Designing a nanobody against a MoaD/ThiS family protein

The site on this MoaD/ThiS family protein from Methanohalophilus poses a mixed chemical problem. A binder has to cover a hydrophobic patch of sheet, accommodate opposite charges side by side on a helix, and engage a tail with exposed backbone. The structures and binding effects described here are computed, not measured, and may be mistaken.

Target: MAAKKVRLFANVREKAGTSEIEVNGDTVSEILDEIIAKYPNLEELIFEDGKKLRGYINILINGENIQHIEGTDSTITEKDEVAIFPPVSGG

Starting nanobody: QWQLVESGGGLVQAGGSLRLSCTASGFISRDNIFGWYRQTAGNEREWVAFIDDEDDTLYADSVKGRFTISRDNAKNTVYLQMNSLKPEDTAVYYCAADDLEYYTDSWGQGTPVTVSS

Structure prediction before any mutation:
């Protein structure tokens, strides 16, 4: 099983109850689905109105925002460092 | 409302180092997060580094291994240690913070950094 490690920060960490989780999936979309399945409380922080990613949430692969890659279609390997955190400066 | 004051910017040769400081004036709760951003002319502000309420840190790929964010809670101050500076690091650096307990936020006015080749 090729689990991916995801680091959680600030209110995302607090809502999840842990600072690091392991999930399966080969794209950001797939790992987010599994994150929500395991941690339903995170859905309201990450998504608006169902499956639309909130514009202010930051998701990084190796320090690069997925909006500069392929968004939720971005691919993730087990060696990648994935992070989810809120914006700094409100919101 | 607390405010942020940045300092430590200036002119430095490529390969050199600078340490930026960001001090919160007034009351900010311990449940806070800080970030450093930078902006070049004609571009949007680019995130550089992040430190959360438990001192976990995260860096943009372009600065990882060269920049270090740290905090001194006794002084309500966050630092950005910038090593191995490159001309492309030239920008105005902004500190931002969010108080997660009282839902207040602020930006500093910016401190310019110029890295000459």
């Amino acid at each position: 099983m090729a689990a991916k490690k995801v680091r959680l920060f600030a209110n995302v960490r607090e809502k999840a109850g842990t600072s690091e989780i392991e999930v399966n999936g080969d794209t950001v979309s797939e790992i987010l689905d599994e994150i929500i399945a395991k941690y339903p409380n995170l859905e309201e922080l990450i998504f608006e109105d169902g499956k639309k990613l909130r514009g202010y949430i930051n998701i990084l692969i190796n320090g690069e925002n997925i909006q500069h890659i392929e968004g939720t279609d971005s691919t993730i390997t087990e060696k990648d460092e994935v992070a989810i955190f809120p914006p700094v400066s409100g919101g | 409302q607390w405010q942020l004051v940045e300092s430590g910017g200036g002119l430095v040769q490529a390969g050199g180092s600078l340490r930026l400081s960001c001090t919160a004036s007034g009351f900010i709760s311990r449940d806070n997060i800080f970030g450093w951003y930078r902006q070049t002319a004609g571009n949007e502000r680019e995130w550089v580094a992040f430190i959360d309420d438990e001192d976990d840190t995260l860096y943009a790929d372009s600065v990882k291994g060269r920049f270090t964010i740290s905090r001194d809670n006794a002084k309500n101050t966050v630092y950005l240690q910038m090593n191995s500076l490159k001309p492309e690091d030239t920008a105005v650096y902004y500190c931002a913070a969010d108080d997660l307990e009282y839902y207040t936020d602020s930006w500093g006015q910016g401190t310019p950094v110029t890295v000459s080749s």

Numbering runs sequentially along each chain, with no antibody scheme. Initially, the binder's CDR2 faces the target's F9, F85 and R13, while CDR1 and CDR3 meet the tail around V88 and S89. Each candidate is made from the template, the best design so far. Changed positions always belong to the binder, and their contact partners to the target.

1. The changes are T to S at position 57 and L to V at 58. T57 hydrogen-bonds through its backbone to R7, and L58 rests against F9, L60, A83 and F85. Against the starting template, the predicted binding advantage goes to the candidate, which replaces it. S57 keeps the bond, and V58 keeps F9 and F85. Smaller side chains may seat better, although the contacts alone do not explain the gain.

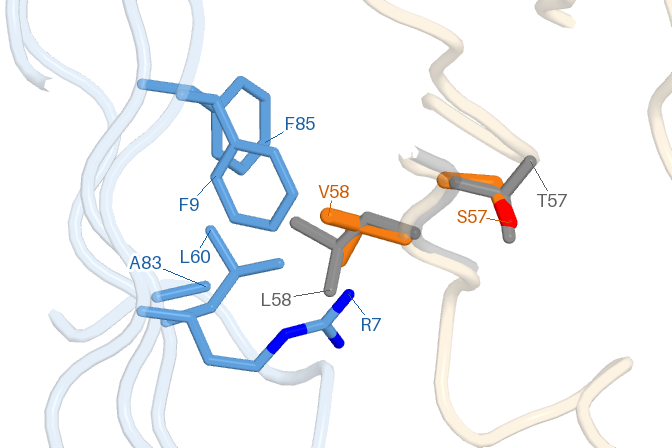
L to V at 58 and T to S at 57 near target R7, F9 and F85, with old side chains gray, new ones orange and target residues blue. Only one of the repeated predictions is pictured each time, with dashes for its possible hydrogen bonds; some don't hold up in repeat predictions, and the text doesn't count them.

2. Next come F to M at position 34, which grazes V88, and V to L at 58, which lies on F9 and F85. With these changes, predicted affinity falls sharply, and the template stays. No reliable binding pose emerges, so neither change can be singled out.

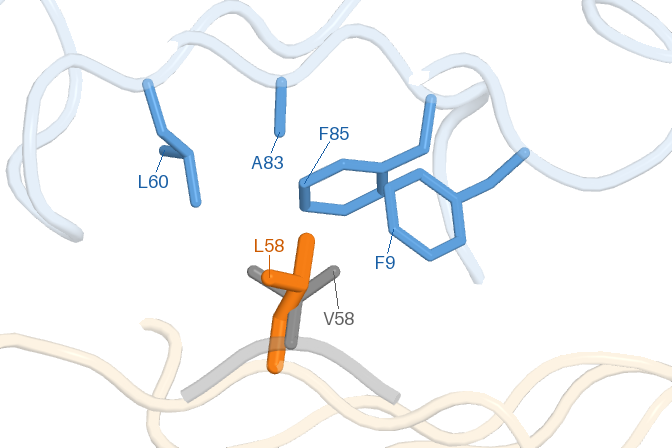
V to L at 58, with target F9, L60, A83 and F85.

3. This candidate combines F to V at position 50, D to Y at 52, Y to S at 59 and D to V at 98. F50 covers F9, F85 and V88, D52 engages F9, A10 and R13, and the other two make only glancing contacts. Put simply, it is predicted to stick about as before, and is not kept. Its pose differs, with V50 on N62 and G63, and Y52 lying across the sheet and hydrogen-bonding to E81. The new arrangement may compensate for what is lost.

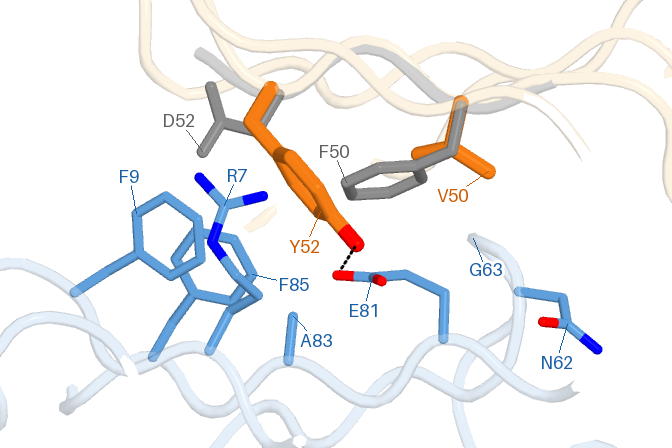
D to Y at 52 and F to V at 50 near target F9, N62 and E81, with the old binder laid onto the new pose.

4. The changes are G to K at position 35, E to V at 54, D to L at 56 and D to E at 98. E54 forms a salt bridge with R13, D56 leans on F9, and G35 and D98 skim the tail. In predicted binding, the template wins by a wide margin. The candidate cannot be placed confidently; losing the bridge or crowding a lysine into a glycine's space could be responsible.

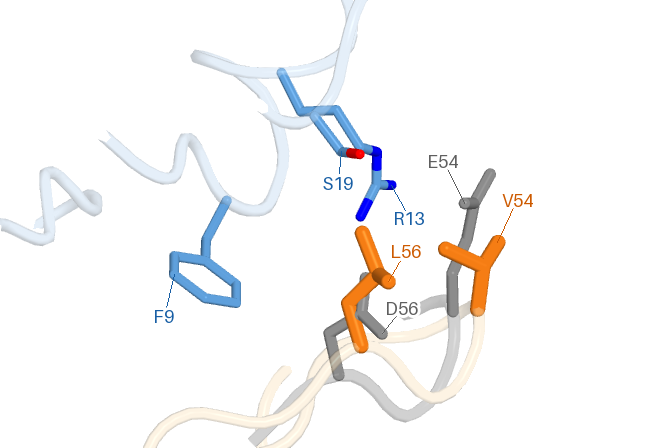
D to L at 56 and E to V at 54, with target F9 and R13.

5. Here we have D to K at position 31, F to Y at 34 and D to N at 98. D31 sits near the like-charged E14, while F34 and D98 brush the tail. With these changes, predicted affinity rises, and the candidate becomes the template. K31 forms a salt bridge with E14, and N98 contacts V88 and hydrogen-bonds to its backbone; Y34 remains marginal. Turning repulsion into attraction and adding an amide that can donate hydrogen bonds plausibly both help.

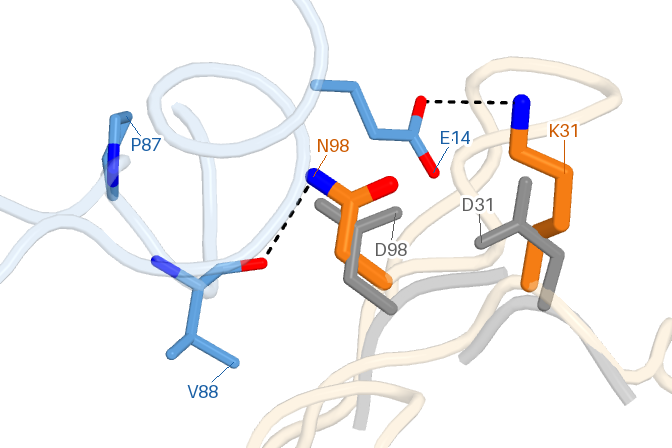
D to N at 98 and D to K at 31, with target E14, P87 and V88.

6. The changes are K to Q at position 31, D to N at 56, S to Y at 57 and L to I at 100. The old residues meet E14, F9, R7 and, lightly, A10 and N11, respectively. This binder is predicted to stick far less tightly and is dropped. The E14 bridge disappears, while the other contacts persist and binder W47 gains G63. The lost bridge is the visible suspect, though not an isolated one.

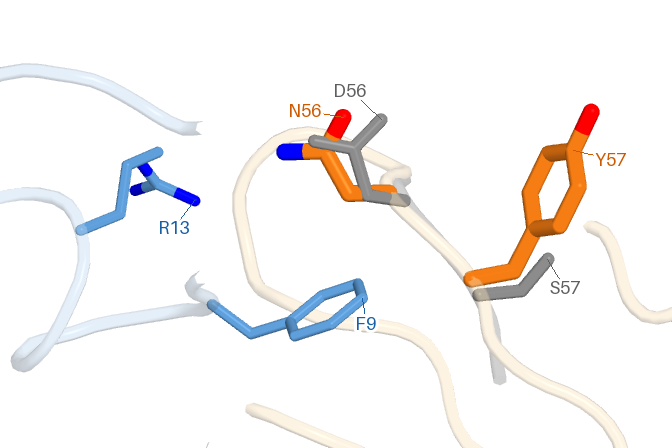
S to Y at 57 and D to N at 56, with target F9 and R13.

7. This candidate carries F to Y at position 50, E to Y at 54 and V to E at 58. F50 and V58 cover the hydrophobic patch, and E54 pairs with R13. The predicted advantage lies heavily with the template. No dependable pose is found, but burying a carboxylate at 58 and removing one beside R13 would both be expected to cost.

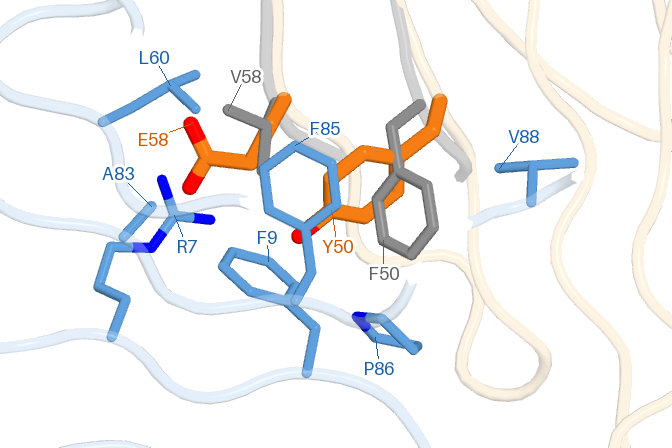
F to Y at 50 and V to E at 58 near target F9, A83 and F85, with the candidate laid onto the template's pose.

8. Next are D to Y at position 52, D to P at 53 and S to D at 57. Both aspartates form salt bridges with R13, and the S57 backbone bonds to R7. With these changes, modelled affinity drops steeply, so the template stands. The pose shifts: Y52 lies on the sheet, P53 meets F85, and D57 scarcely reaches R7. Tyrosine 52 accompanies a changed pose in candidate 3 too, suggesting that D52 helps set the orientation.

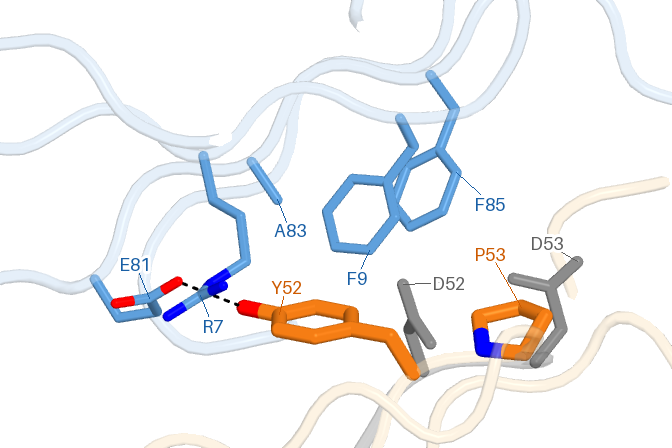
D to Y at 52 and D to P at 53 near target F9, E81 and F85, with the old binder laid onto the new pose.

9. The changes are I to S at position 33, which rests on V88, and E to D at 54, which pairs with R13. Put simply, the binder is predicted to hold much less tightly, and is set aside. S33 leaves V88 and D54 leaves R13. Binder F50 also loses V88, and new contacts, including binder D56 with R7, do not make up the difference. Serine may be too polar and aspartate too short.

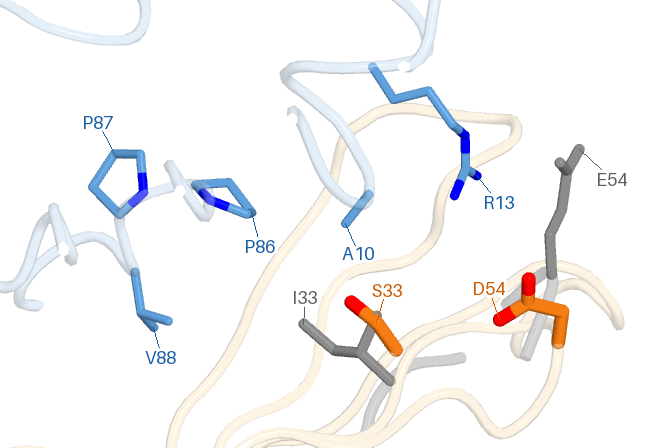
I to S at 33 and E to D at 54, with target A10, R13 and V88.

10. E to D at position 54 now comes with D to R at 105. E54 bridges to R13, and D105 hydrogen-bonds to S89 and the G90 backbone. Predicted binding strongly favors the template. D54 touches R13 without a salt bridge, R105 only skims the tail, and binder N98 loses its bond to V88. Both the helix and the tail seem less well held.

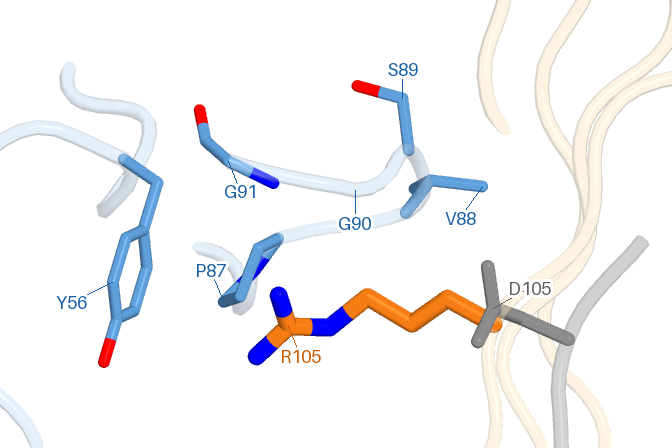
D to R at 105, with target V88, S89 and G90.

11. The changes are R to D at position 30, which has no lasting contact, and I to V at 33, which lies against V88. With these, predicted affinity stays about where it was, and the template is retained. D30 stays clear of the target, V33 keeps V88, and binder N98 moves its hydrogen bond to the P87 backbone. A smaller hydrophobic residue apparently suffices at 33.

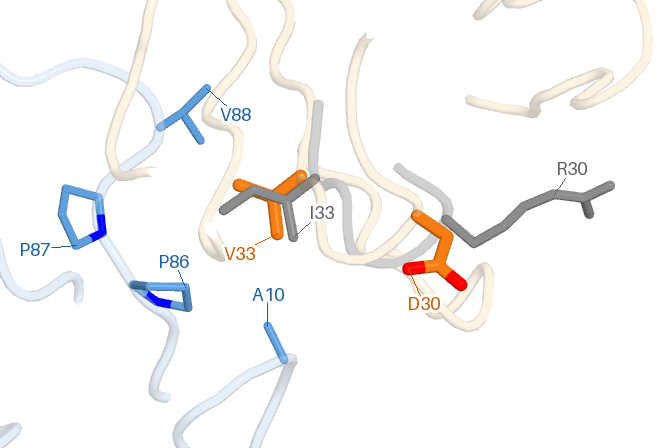
I to V at 33 and R to D at 30, with target P87 and V88.

12. Here the changes are F to L at position 50 and S to E at 57. F50 spans F9, F85 and V88, and S57 bonds to R7. The candidate is expected to stick much more weakly and is discarded. E57 keeps the backbone bond, but L50 misses V88, and binder V58 loses a contact with A83. In this pose, the phenyl ring probably links sheet and tail as leucine cannot, though E57 may share the blame.

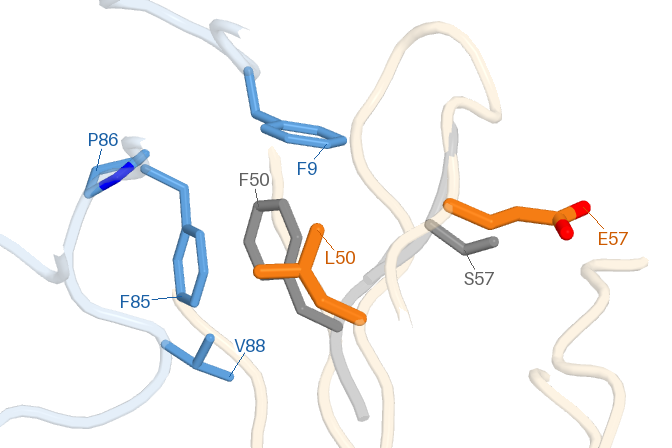
F to L at 50 and S to E at 57, with target F9, F85 and V88.

13. This candidate has I to V at position 33, D to S at 55, Y to D at 103 and D to S at 105. I33 touches V88, D105 bonds to S89 and G90, and the others have no stable partner. The predicted advantage goes to the candidate, now the template. V33 keeps V88, and S105 keeps the G90 bond and still touches S89. Binder L100 gains P86, and N98 again shifts its bond to P87. CDR3 may settle better along the tail, but no single change earns the credit.

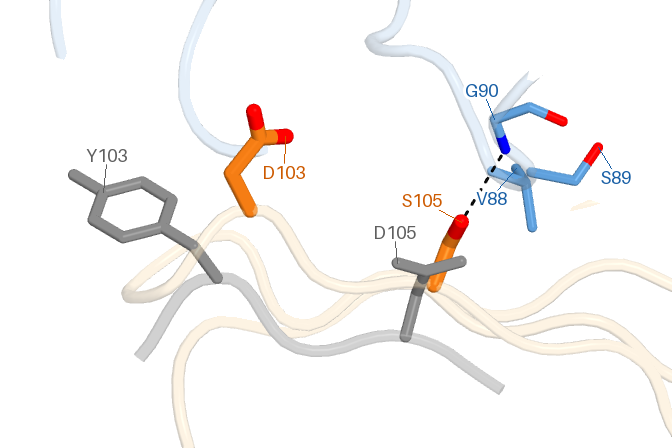
D to S at 105 and Y to D at 103, with target V88, S89 and G90.

14. The changes are K to D at position 31, Y to R at 34 and F to H at 50. K31 pairs with E14, Y34 grazes V88, and F50 covers the hydrophobic patch. With these, computed affinity falls a long way, and the template stays. There is no trustworthy pose, but renewed repulsion from E14 and a polar ring on the patch are plausible causes.

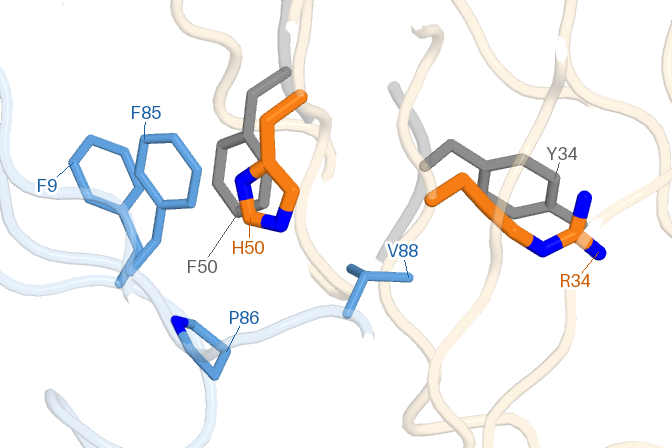
F to H at 50 and Y to R at 34, with target F9, F85 and V88.

15. K to D at position 31 is now joined by V to I at 33 and S to G at 55. K31 meets E14, V33 meets V88, and S55 has no regular partner. This binder is predicted to stick less tightly and is not kept. D31 loses the bridge, I33 adds P86, and G55 stays out of contact. Since isoleucine and valine look interchangeable in candidate 11, the charge reversal is the likeliest cause.

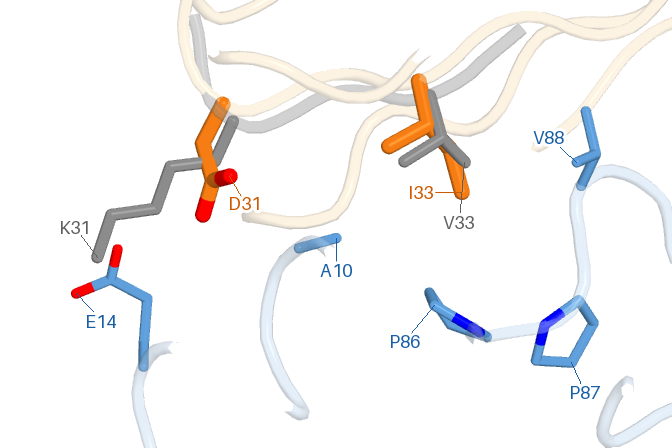
V to I at 33 and K to D at 31, with target E14, P86 and V88.

16. The changes are S to T at position 57, V to L at 58 and N to D at 98. S57 bonds to R7, V58 covers F9, A83 and F85, and N98 bonds to the tail backbone. In predicted binding, the template is far ahead. T57 and D98 lose those hydrogen bonds and binder D52 comes off F9, although L58 adds L60 and binder K64 pairs with E81. The lost bonds probably outweigh the added contacts.

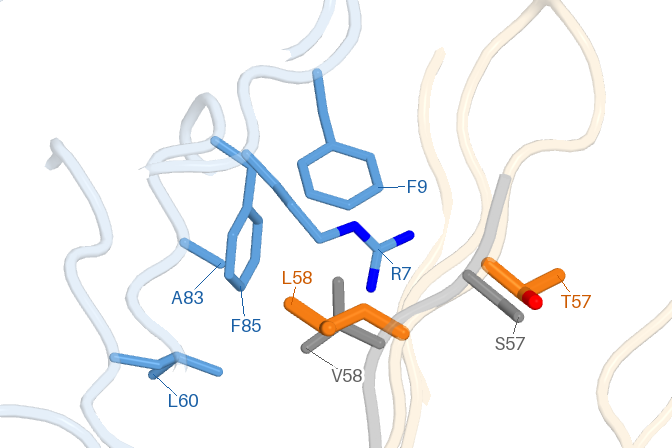
V to L at 58 and S to T at 57, with target R7, F9, L60 and F85.

The best design is candidate 13, which also carries the changes from candidates 1 and 5. It is predicted to bind far better than the start, with a confidently modelled interface.

Final nanobody: QWQLVESGGGLVQAGGSLRLSCTASGFISRKNVYGWYRQTAGNEREWVAFIDDESDSVYADSVKGRFTISRDNAKNTVYLQMNSLKPEDTAVYYCAANDLEYDTSSWGQGTPVTVSS

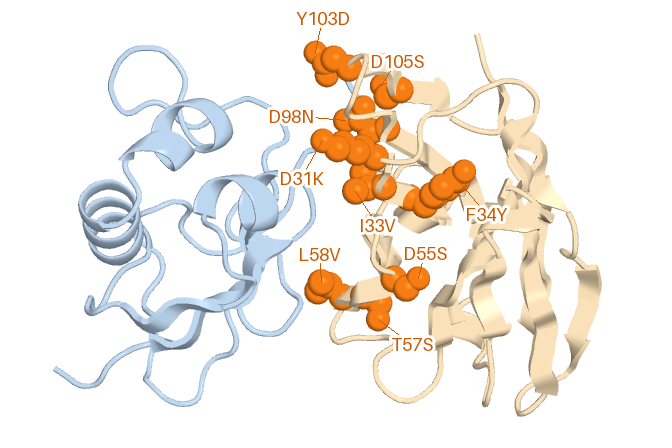
The final complex, with the target pale blue, the binder pale orange and side chains that differ from the start as orange spheres.

On the target's hydrophobic patch around F9 and F85, the predictions favor nonpolar cover from binder W47, F50 and a compact V58, with S57 beside it bonding through its backbone to R7. At the helix they favor matched charges: lysine at binder position 31 for E14, and acids at 52, 53 and 54 for R13, with the longer glutamate at 54. Along the tail they favor valine or isoleucine at 33, an amide at 98 and a small hydrogen-bonding residue at 105.

They argue against an acid at 31, charge or extra bulk at 58, serine at 33, arginine at 105, and replacing F50, D52 or E54 if this pose is to be held firmly. Because every candidate combines changes, these preferences for individual positions remain inferences.